# Designing a nanobody against a BON domain protein

The target is a BON domain-containing protein from Planctomycetaceae, possibly just one domain of it, and the binder is a nanobody (VHH). All structures and binding changes here are computed predictions, not measurements.

Target: MSATLFVPGPEVLAEQIELAVQSKTGGRVRGLRVHVIDGCVIISGRTSTYYNKQLVTHAAMEAADDALVMNEVEVC

Starting design: QVQLQESGGGLVQAGGSLRLSCAASGGISGIYGVAWFRQAPGKAREFAAGINLYFGNKDYEDSVKGRFTISRDNAKNTMYLQMNSLKPEDTAVYYCAASSGRSSGARIDEEEYDYWGKGTQVTVSS

Folding the sequences together gives this model.
Amino acid sequence: MSATLFVPGPEVLAEQIELAVQSKTGGRVRGLRVHVIDGCVIISGRTSTYYNKQLVTHAAMEAADDALVMNEVEVC
Amino acid sequence: QVQLQESGGGLVQAGGSLRLSCAASGGISGIYGVAWFRQAPGKAREFAAGINLYFGNKDYEDSVKGRFTISRDNAKNTMYLQMNSLKPEDTAVYYCAASSGRSSGARIDEEEYDYWGKGTQVTVSS
């Protein structure tokens, strides 16, 4: 019998996206939270630049192919 | 090569319940979508319920919505279909199907499912 055949579910996907975002942004997103709900990836937190906010979306899309990404990170 | 095995079918009176199981084995990791199809005598096979394993969304054919619930247990590589309030019209062979293709949807075209079980008979009597 082979290993687990079903891909990891939305909770594991959220964790993978969080790690990807932290890596891509160098930890510059404070209060980072990722939720996967009904096929949508919702990301919240705070960062200082729009560049870092854009990196969040890029990291999430790389980690979760074909996901609908809602980037709710605040630039403040 | 992924193999799918359905179980849990049988004869039940109208209003009753059954739980179908679909166990996956063999092959390599990478199943993104699973669904139940059903085929009544003399009719085309039709979608009943589906789940996108990656995003967790589910979809149901209108005639079973609210009565059927699809779920999964990743540790056991098993998908379930809980069928409540069964009607004679639910009588059919139920097929488990799985897809290795990535998608955002819980219902995809029948041709997109790569692996199919042999089916399990569900018969709902009056």
């Amino acid at each position: 019998m082979s290993a687990t055949l079903f891909v990891p579910g939305p909770e594991v996907l959220a964790e993978q996206i969080e790690l990807a975002v932290q890596s891509k942004t160098g930890g510059r997103v404070r209060g980072l939270r990722v939720h996967v709900i009904d096929g949508c990836v919702i990301i919240s937190g705070r960062t200082s630049t729009y560049y870092n906010k854009q990196l969040v979306t890029h990291a999430a899309m790389e980690a979760a192919d074909d996901a609908l990404v809602m980037n709710e990170v605040e630039v403040c | 090569q992924v193999q799918l095995q359905e179980s849990g079918g049988g004869l039940v009176q109208a209003g009753g319940s059954l739980r179908l199981s679909c166990a996956a084995s063999g092959g390599i990791s990478g199943i993104y979508g699973v669904a139940w199809f059903r085929q009544a005598p003399g009719k085309a096979r039709e979608f009943a319920a589906g789940i996108n394993l990656y995003f967790g969304n589910k979809d149901y054919e209108d005639s079973v919505k609210g009565r059927f619930t699809i779920s999964r247990d990743n540790a056991k590589n098993t998908m379930y279909l809980q069928m409540n309030s069964l009607k004679p019209e639910d009588t059919a062979v139920y097929y488990c199907a799985a897809s290795s293709g990535r998608s955002s949807g819980a219902r995809i075209d029948e041709e997109e499912y790569d692996y199919w079980g042999k089916g399990t008979q569900v018969t709902v009597s009056s």

Numbering runs sequentially along each chain, without an antibody scheme, and mutated positions are always the binder's.

The starting design lies along the target's N-terminal loop. In CDR1, G30 and I31 make backbone hydrogen bonds to that loop, while binder A24, I31, V34, L53 and N74 surround target F6. In CDR2, Y54 and F55 meet helical target L13, and in CDR3, R102 forms a salt bridge with target D65. Each trial is compared with the baseline, the best design so far.

## CDR1 and CDR2 along the N-terminal loop

Problem: Label G to I at position 26 plus Y to F at position 32 as a predicted gain, loss or neutral for binding.

Solution: Loss. In CDR1, G26 grazes target L5 and Y32 rests on target V7. The variant has no reliable pose, so stiffening the glycine and removing the hydroxyl both remain suspects.

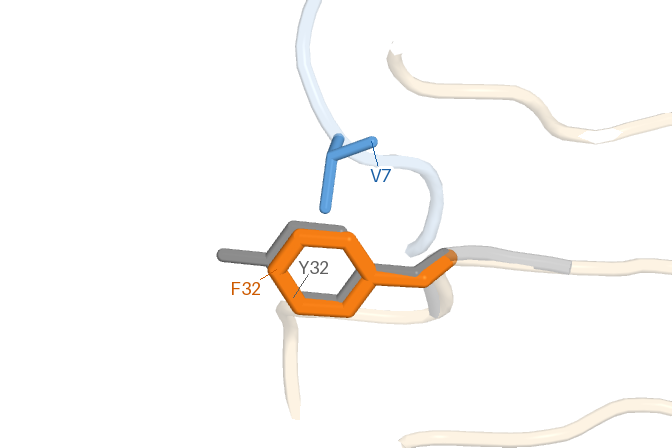
Y to F at position 32 beside target V7, with the old side chain gray, the new one orange and target residues blue. Dashes in these pictures mark polar contacts in a single prediction; the text goes by what most predictions agree on, which may be fewer bonds.

Problem: Say we introduce I to Y at position 28 and G to I at position 56. Gain, loss or no real change in predicted binding?

Solution: Loss. I28 in CDR1 only brushes target L5, as G56 in CDR2 does target P10. The model cannot settle the variant's position; these margins may lack room for larger residues.

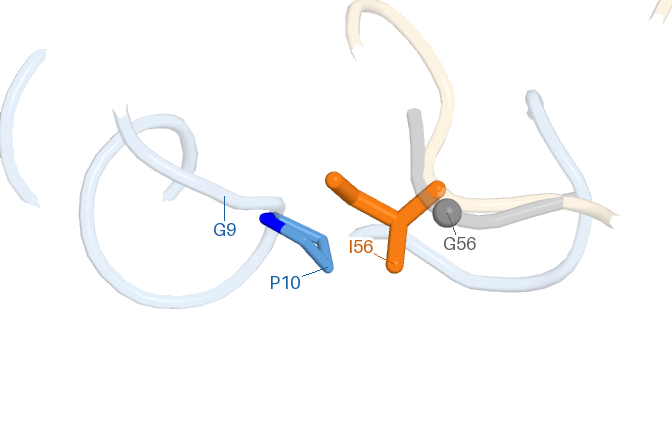
G to I at position 56 near target G9 and P10, laid onto the earlier design's pose.

Problem: How would F to E at position 55 and G to Y at position 56 change the modelled interaction?

Solution: They would weaken it, leaving the pose uncertain. F55 covers target L13, G39 and A67, a nonpolar patch that probably suits glutamate poorly. Tyrosine could also crowd target P10.

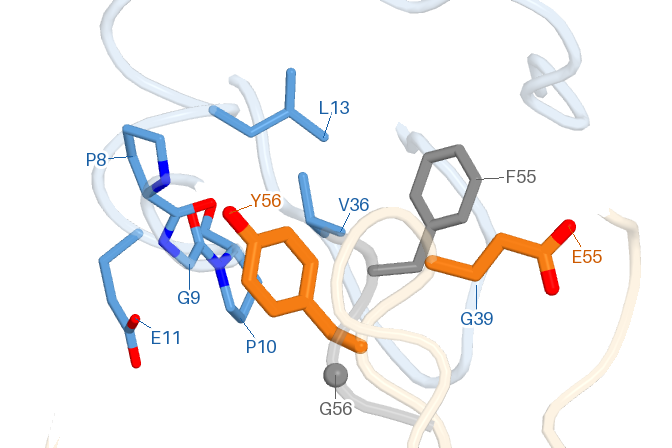
F to E at position 55 and G to Y at position 56 near target P10, L13 and G39, laid onto the earlier design's pose.

## Contacts around both target loops

Problem: How does I to N at position 31 with R to F at position 102 compare with the baseline in predicted affinity?

Solution: It falls short, with no dependable pose. I31 lies against target L5 and F6 and bonds to the backbone of L5 and V7. Asparagine offers less nonpolar surface, and phenylalanine cannot replace R102's salt bridge to target D65.

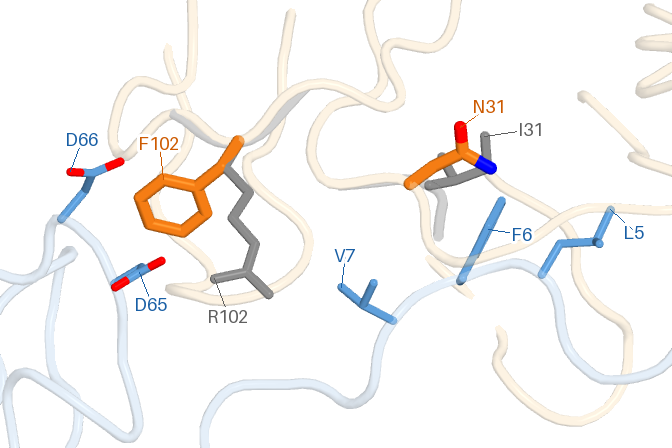
I to N at position 31 and R to F at position 102 near target L5, F6, V7 and D65, laid onto the earlier design's pose.

Problem: Should I expect G to L at position 56 and R to S at position 102 to boost binding?

Solution: No, expect a decline. Leucine adds bulk near target P10, and serine removes the charge that pairs with target D65. With the placement unresolved, either could be responsible.

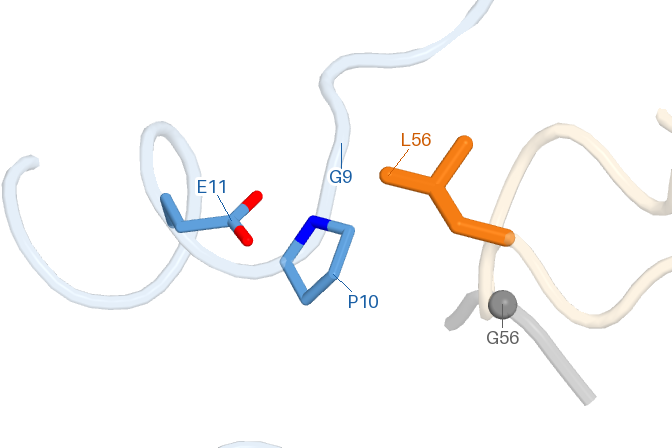
G to L at position 56 near target G9, P10 and E11.

Problem: How does predicted binding shift, if at all, with G to Q at position 26 and F to Y at position 55?

Solution: It shifts downward, and no clear pose emerges. A hydroxyl may be unwelcome where F55 meets target L13 and A67, or CDR1 may need glycine's flexibility near target L5.

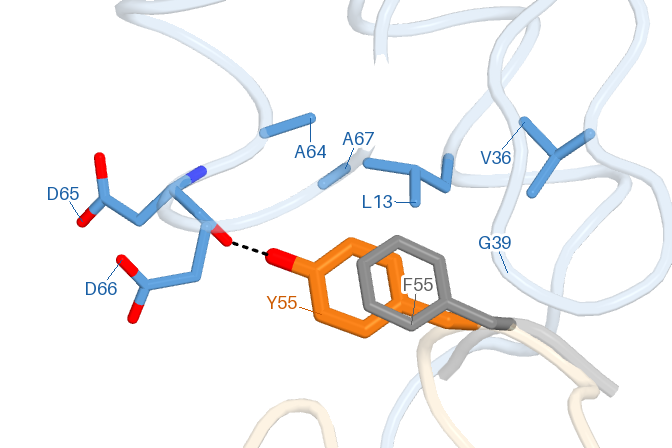
F to Y at position 55 near target L13, G39 and A67.

## CDR1 beside target V7

Problem: Is G to I at position 30 plus Y to K at position 32 a predicted gain, loss or neutral for binding?

Solution: Loss. G30 bonds to the backbone of target L5, and Y32 covers target V7. The variant's contacts cannot be trusted, but charged lysine seems a poor partner for valine. The starting design remains the baseline.

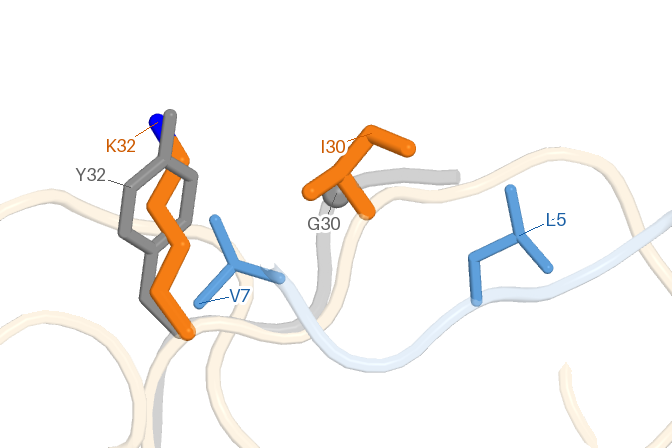
G to I at position 30 and Y to K at position 32 near target L5 and V7.

Problem: Say we combine I to V at position 28 with G to I at position 30. What happens to predicted binding?

Solution: It gains, and this becomes the baseline. V28 makes no lasting contact, while I30 trades glycine's backbone bond to target L5 for nonpolar packing on target V7. Framework N77 also gains a hydrogen bond to the backbone of target F6. Isoleucine is evidently acceptable here, casting suspicion on lysine in the previous trial.

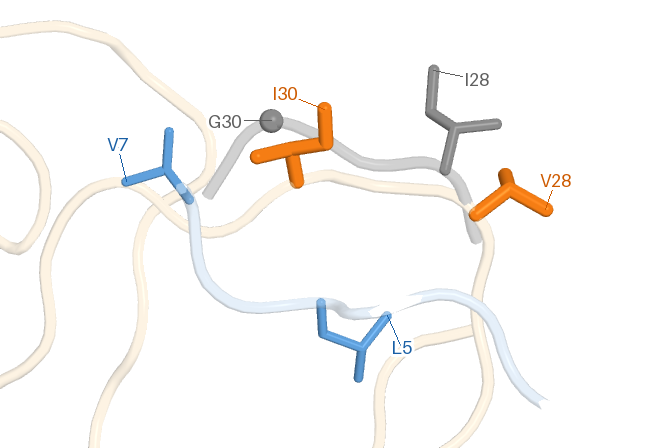
G to I at position 30 and I to V at position 28 near target L5 and V7.

Problem: How would Y to K at position 32 and D to A at position 114 change the modelled interaction?

Solution: They would weaken it, and the pose becomes doubtful. D114 in CDR3 has no regular target contact, so losing Y32's ring against target V7 is the likelier cause.

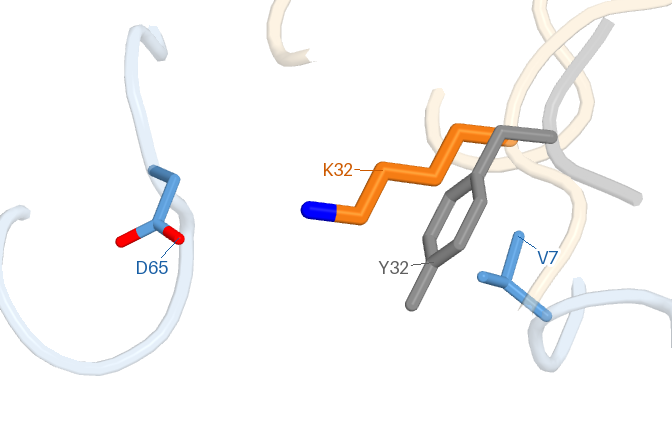
Y to K at position 32 near target V7 and D65.

## Position 54 and the pocket around target F6

Problem: How does I to L at position 30 with Y to W at position 54 compare in predicted affinity?

Solution: It matches the baseline closely and is not kept. L30 still meets target V7. W54 retains tyrosine's contacts with target V7 and L13 and adds P8, G9 and Q16. Binder F55 and N77 gain contacts too, so more contact alone does not ensure improvement.

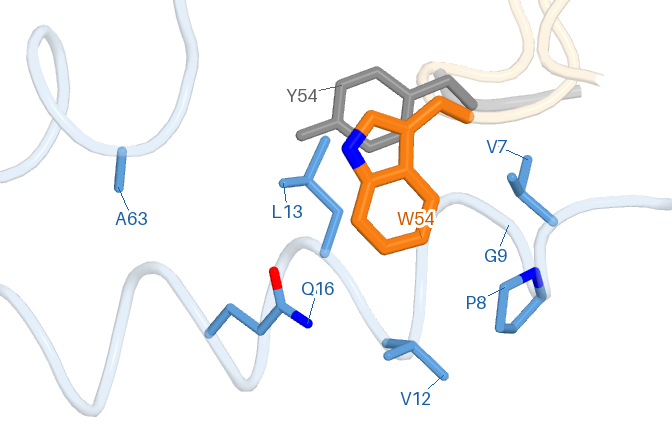
Y to W at position 54 near target V7, P8, G9, L13 and Q16.

Problem: Should I expect V to R at position 34 and Y to N at position 54 to boost binding?

Solution: No, expect a steep decline, with no credible pose. Arginine probably puts a charge into the nonpolar pocket where V34 meets target F6, and asparagine offers less cover for target V7 and L13.

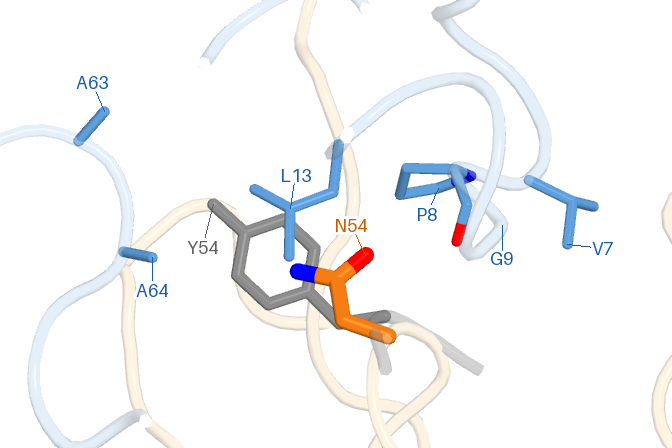
Y to N at position 54 near target V7 and L13.

Problem: How does predicted binding shift with G to Y at position 26 and L to F at position 53?

Solution: It shifts sharply downward, and the model finds no convincing arrangement. L53 in CDR2 already touches target F6, so a ring may overfill that space. G26, beside target L5, is also replaced again.

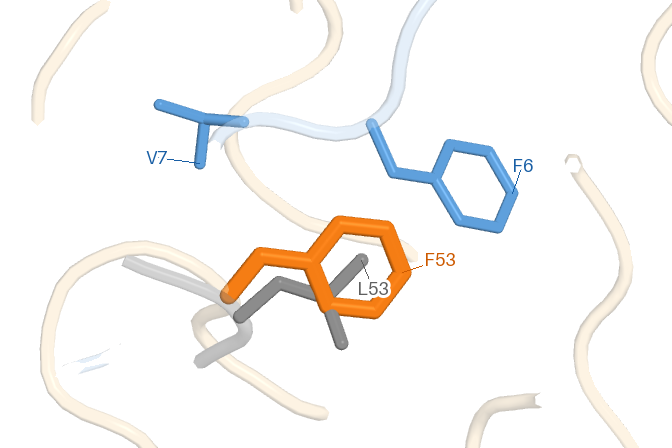
L to F at position 53 near target F6 and V7.

Problem: Label V to L at position 34 plus Y to R at position 54 as a predicted gain, loss or neutral for binding.

Solution: Gain, and both mutations join the baseline. L34 stays against target F6. R54 gives up target V7 but keeps L13, bonds to the backbone of A63 and forms a salt bridge with D65. Its long chain and charged tip appear to suit this nonpolar-to-acidic boundary. Binder S104 gains a hydrogen bond to target D66 and F55 reaches target A64, while N77 loses its bond to target F6.

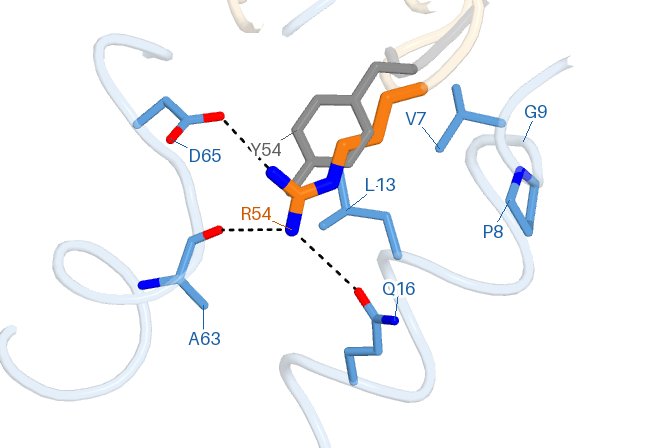
Y to R at position 54 near target L13, A63 and D65.

Problem: Say we change R to H at position 54 and R to H at position 102. Gain, loss or no real change in predicted binding?

Solution: A large loss. H54 touches target V7 and L13 but makes no polar bonds, and H102 drops out of contact. Both salt bridges to target D65 disappear, as does S104's bond to target D66. Histidine is probably too short and too weakly charged.

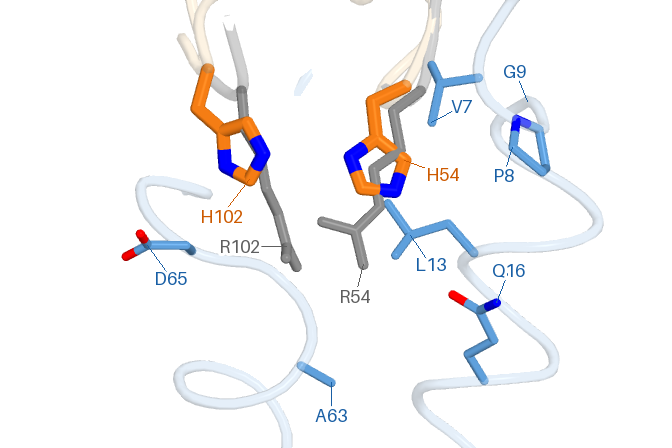
R to H at positions 54 and 102 near target V7, L13 and D65.

Problem: How would L to F at position 34 and R to W at position 54 change the modelled interaction?

Solution: They would weaken it. F34 still meets target F6, and W54 spreads across target V7, G9, L13 and Q16. Framework R72 and M79 gain contacts, but this apparently cannot offset losing R54's bonds to target A63 and D65 and S104's to target D66.

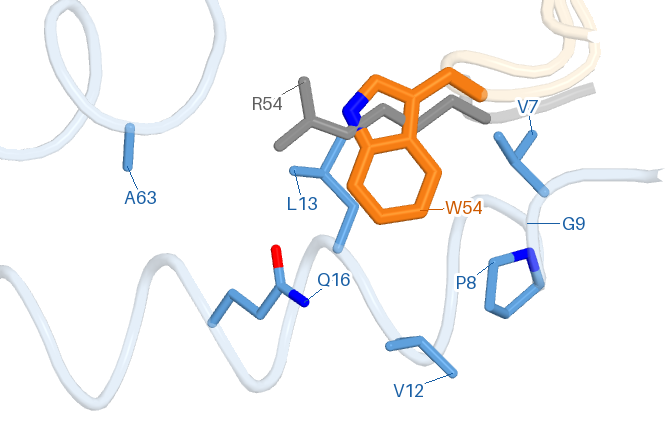
R to W at position 54 near target V7, G9, L13 and Q16.

## CDR3 and the acidic loop

Problem: How does S to N at position 103 with G to R at position 105 compare in predicted affinity?

Solution: It far outperforms the baseline, and both mutations are kept. Neither original residue holds the target. Now N103 skims target D65 and D66, and R105 forms a salt bridge with D66. Binder S104 gains a bond to the backbone of target A67, while N57 leaves target D38. The new charge pair is a plausible driver, though it is not tested alone.

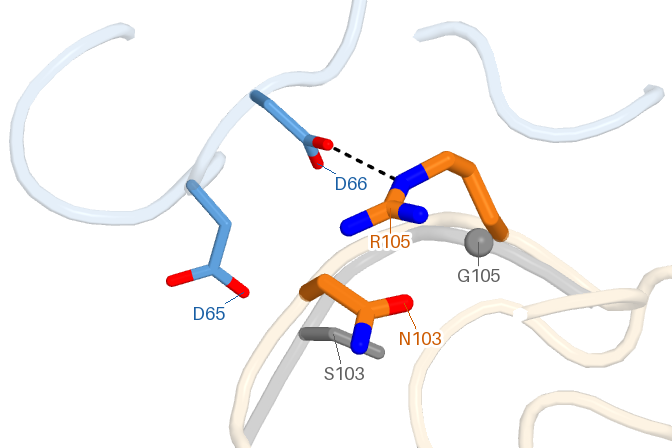
S to N at position 103 and G to R at position 105 near target D65 and D66.

## What the target wants

The best design carries V28, I30, L34, R54, N103 and R105. It has a confidently modelled interface and is predicted to bind far better than the starting design.

Final design: QVQLQESGGGLVQAGGSLRLSCAASGGVSIIYGLAWFRQAPGKAREFAAGINLRFGNKDYEDSVKGRFTISRDNAKNTMYLQMNSLKPEDTAVYYCAASSGRNSRARIDEEEYDYWGKGTQVTVSS

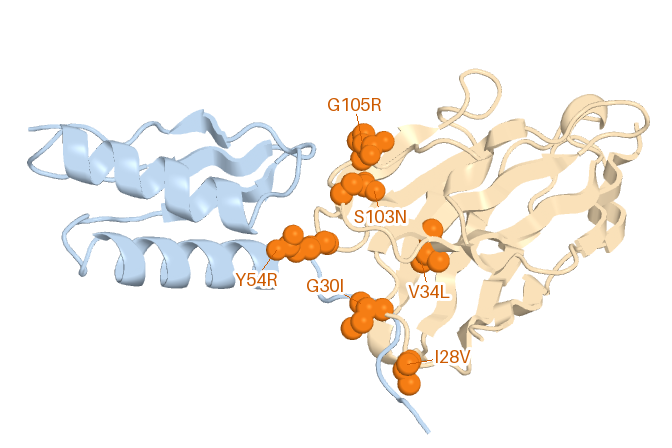
The final complex, with the target pale blue, the binder pale orange and side chains that differ from the start as orange spheres.

The predictions favor a nonpolar grip on target L5, F6 and V7: isoleucine or leucine at binder position 30, I31 with its backbone bonds, Y32, and moderately sized L34 and L53. Binder F55 covers target L13 and A67. The acidic loop favors long, positive side chains, with binder R54 and R102 at target D65 and binder R105 at target D66, supported by S104's hydrogen bonds.

The predictions argue against charges at positions 32, 34 and 55, replacing G26 or G56 with larger residues, and giving up the arginines at target D65. Because every trial pairs two mutations, these single-position preferences remain inferences.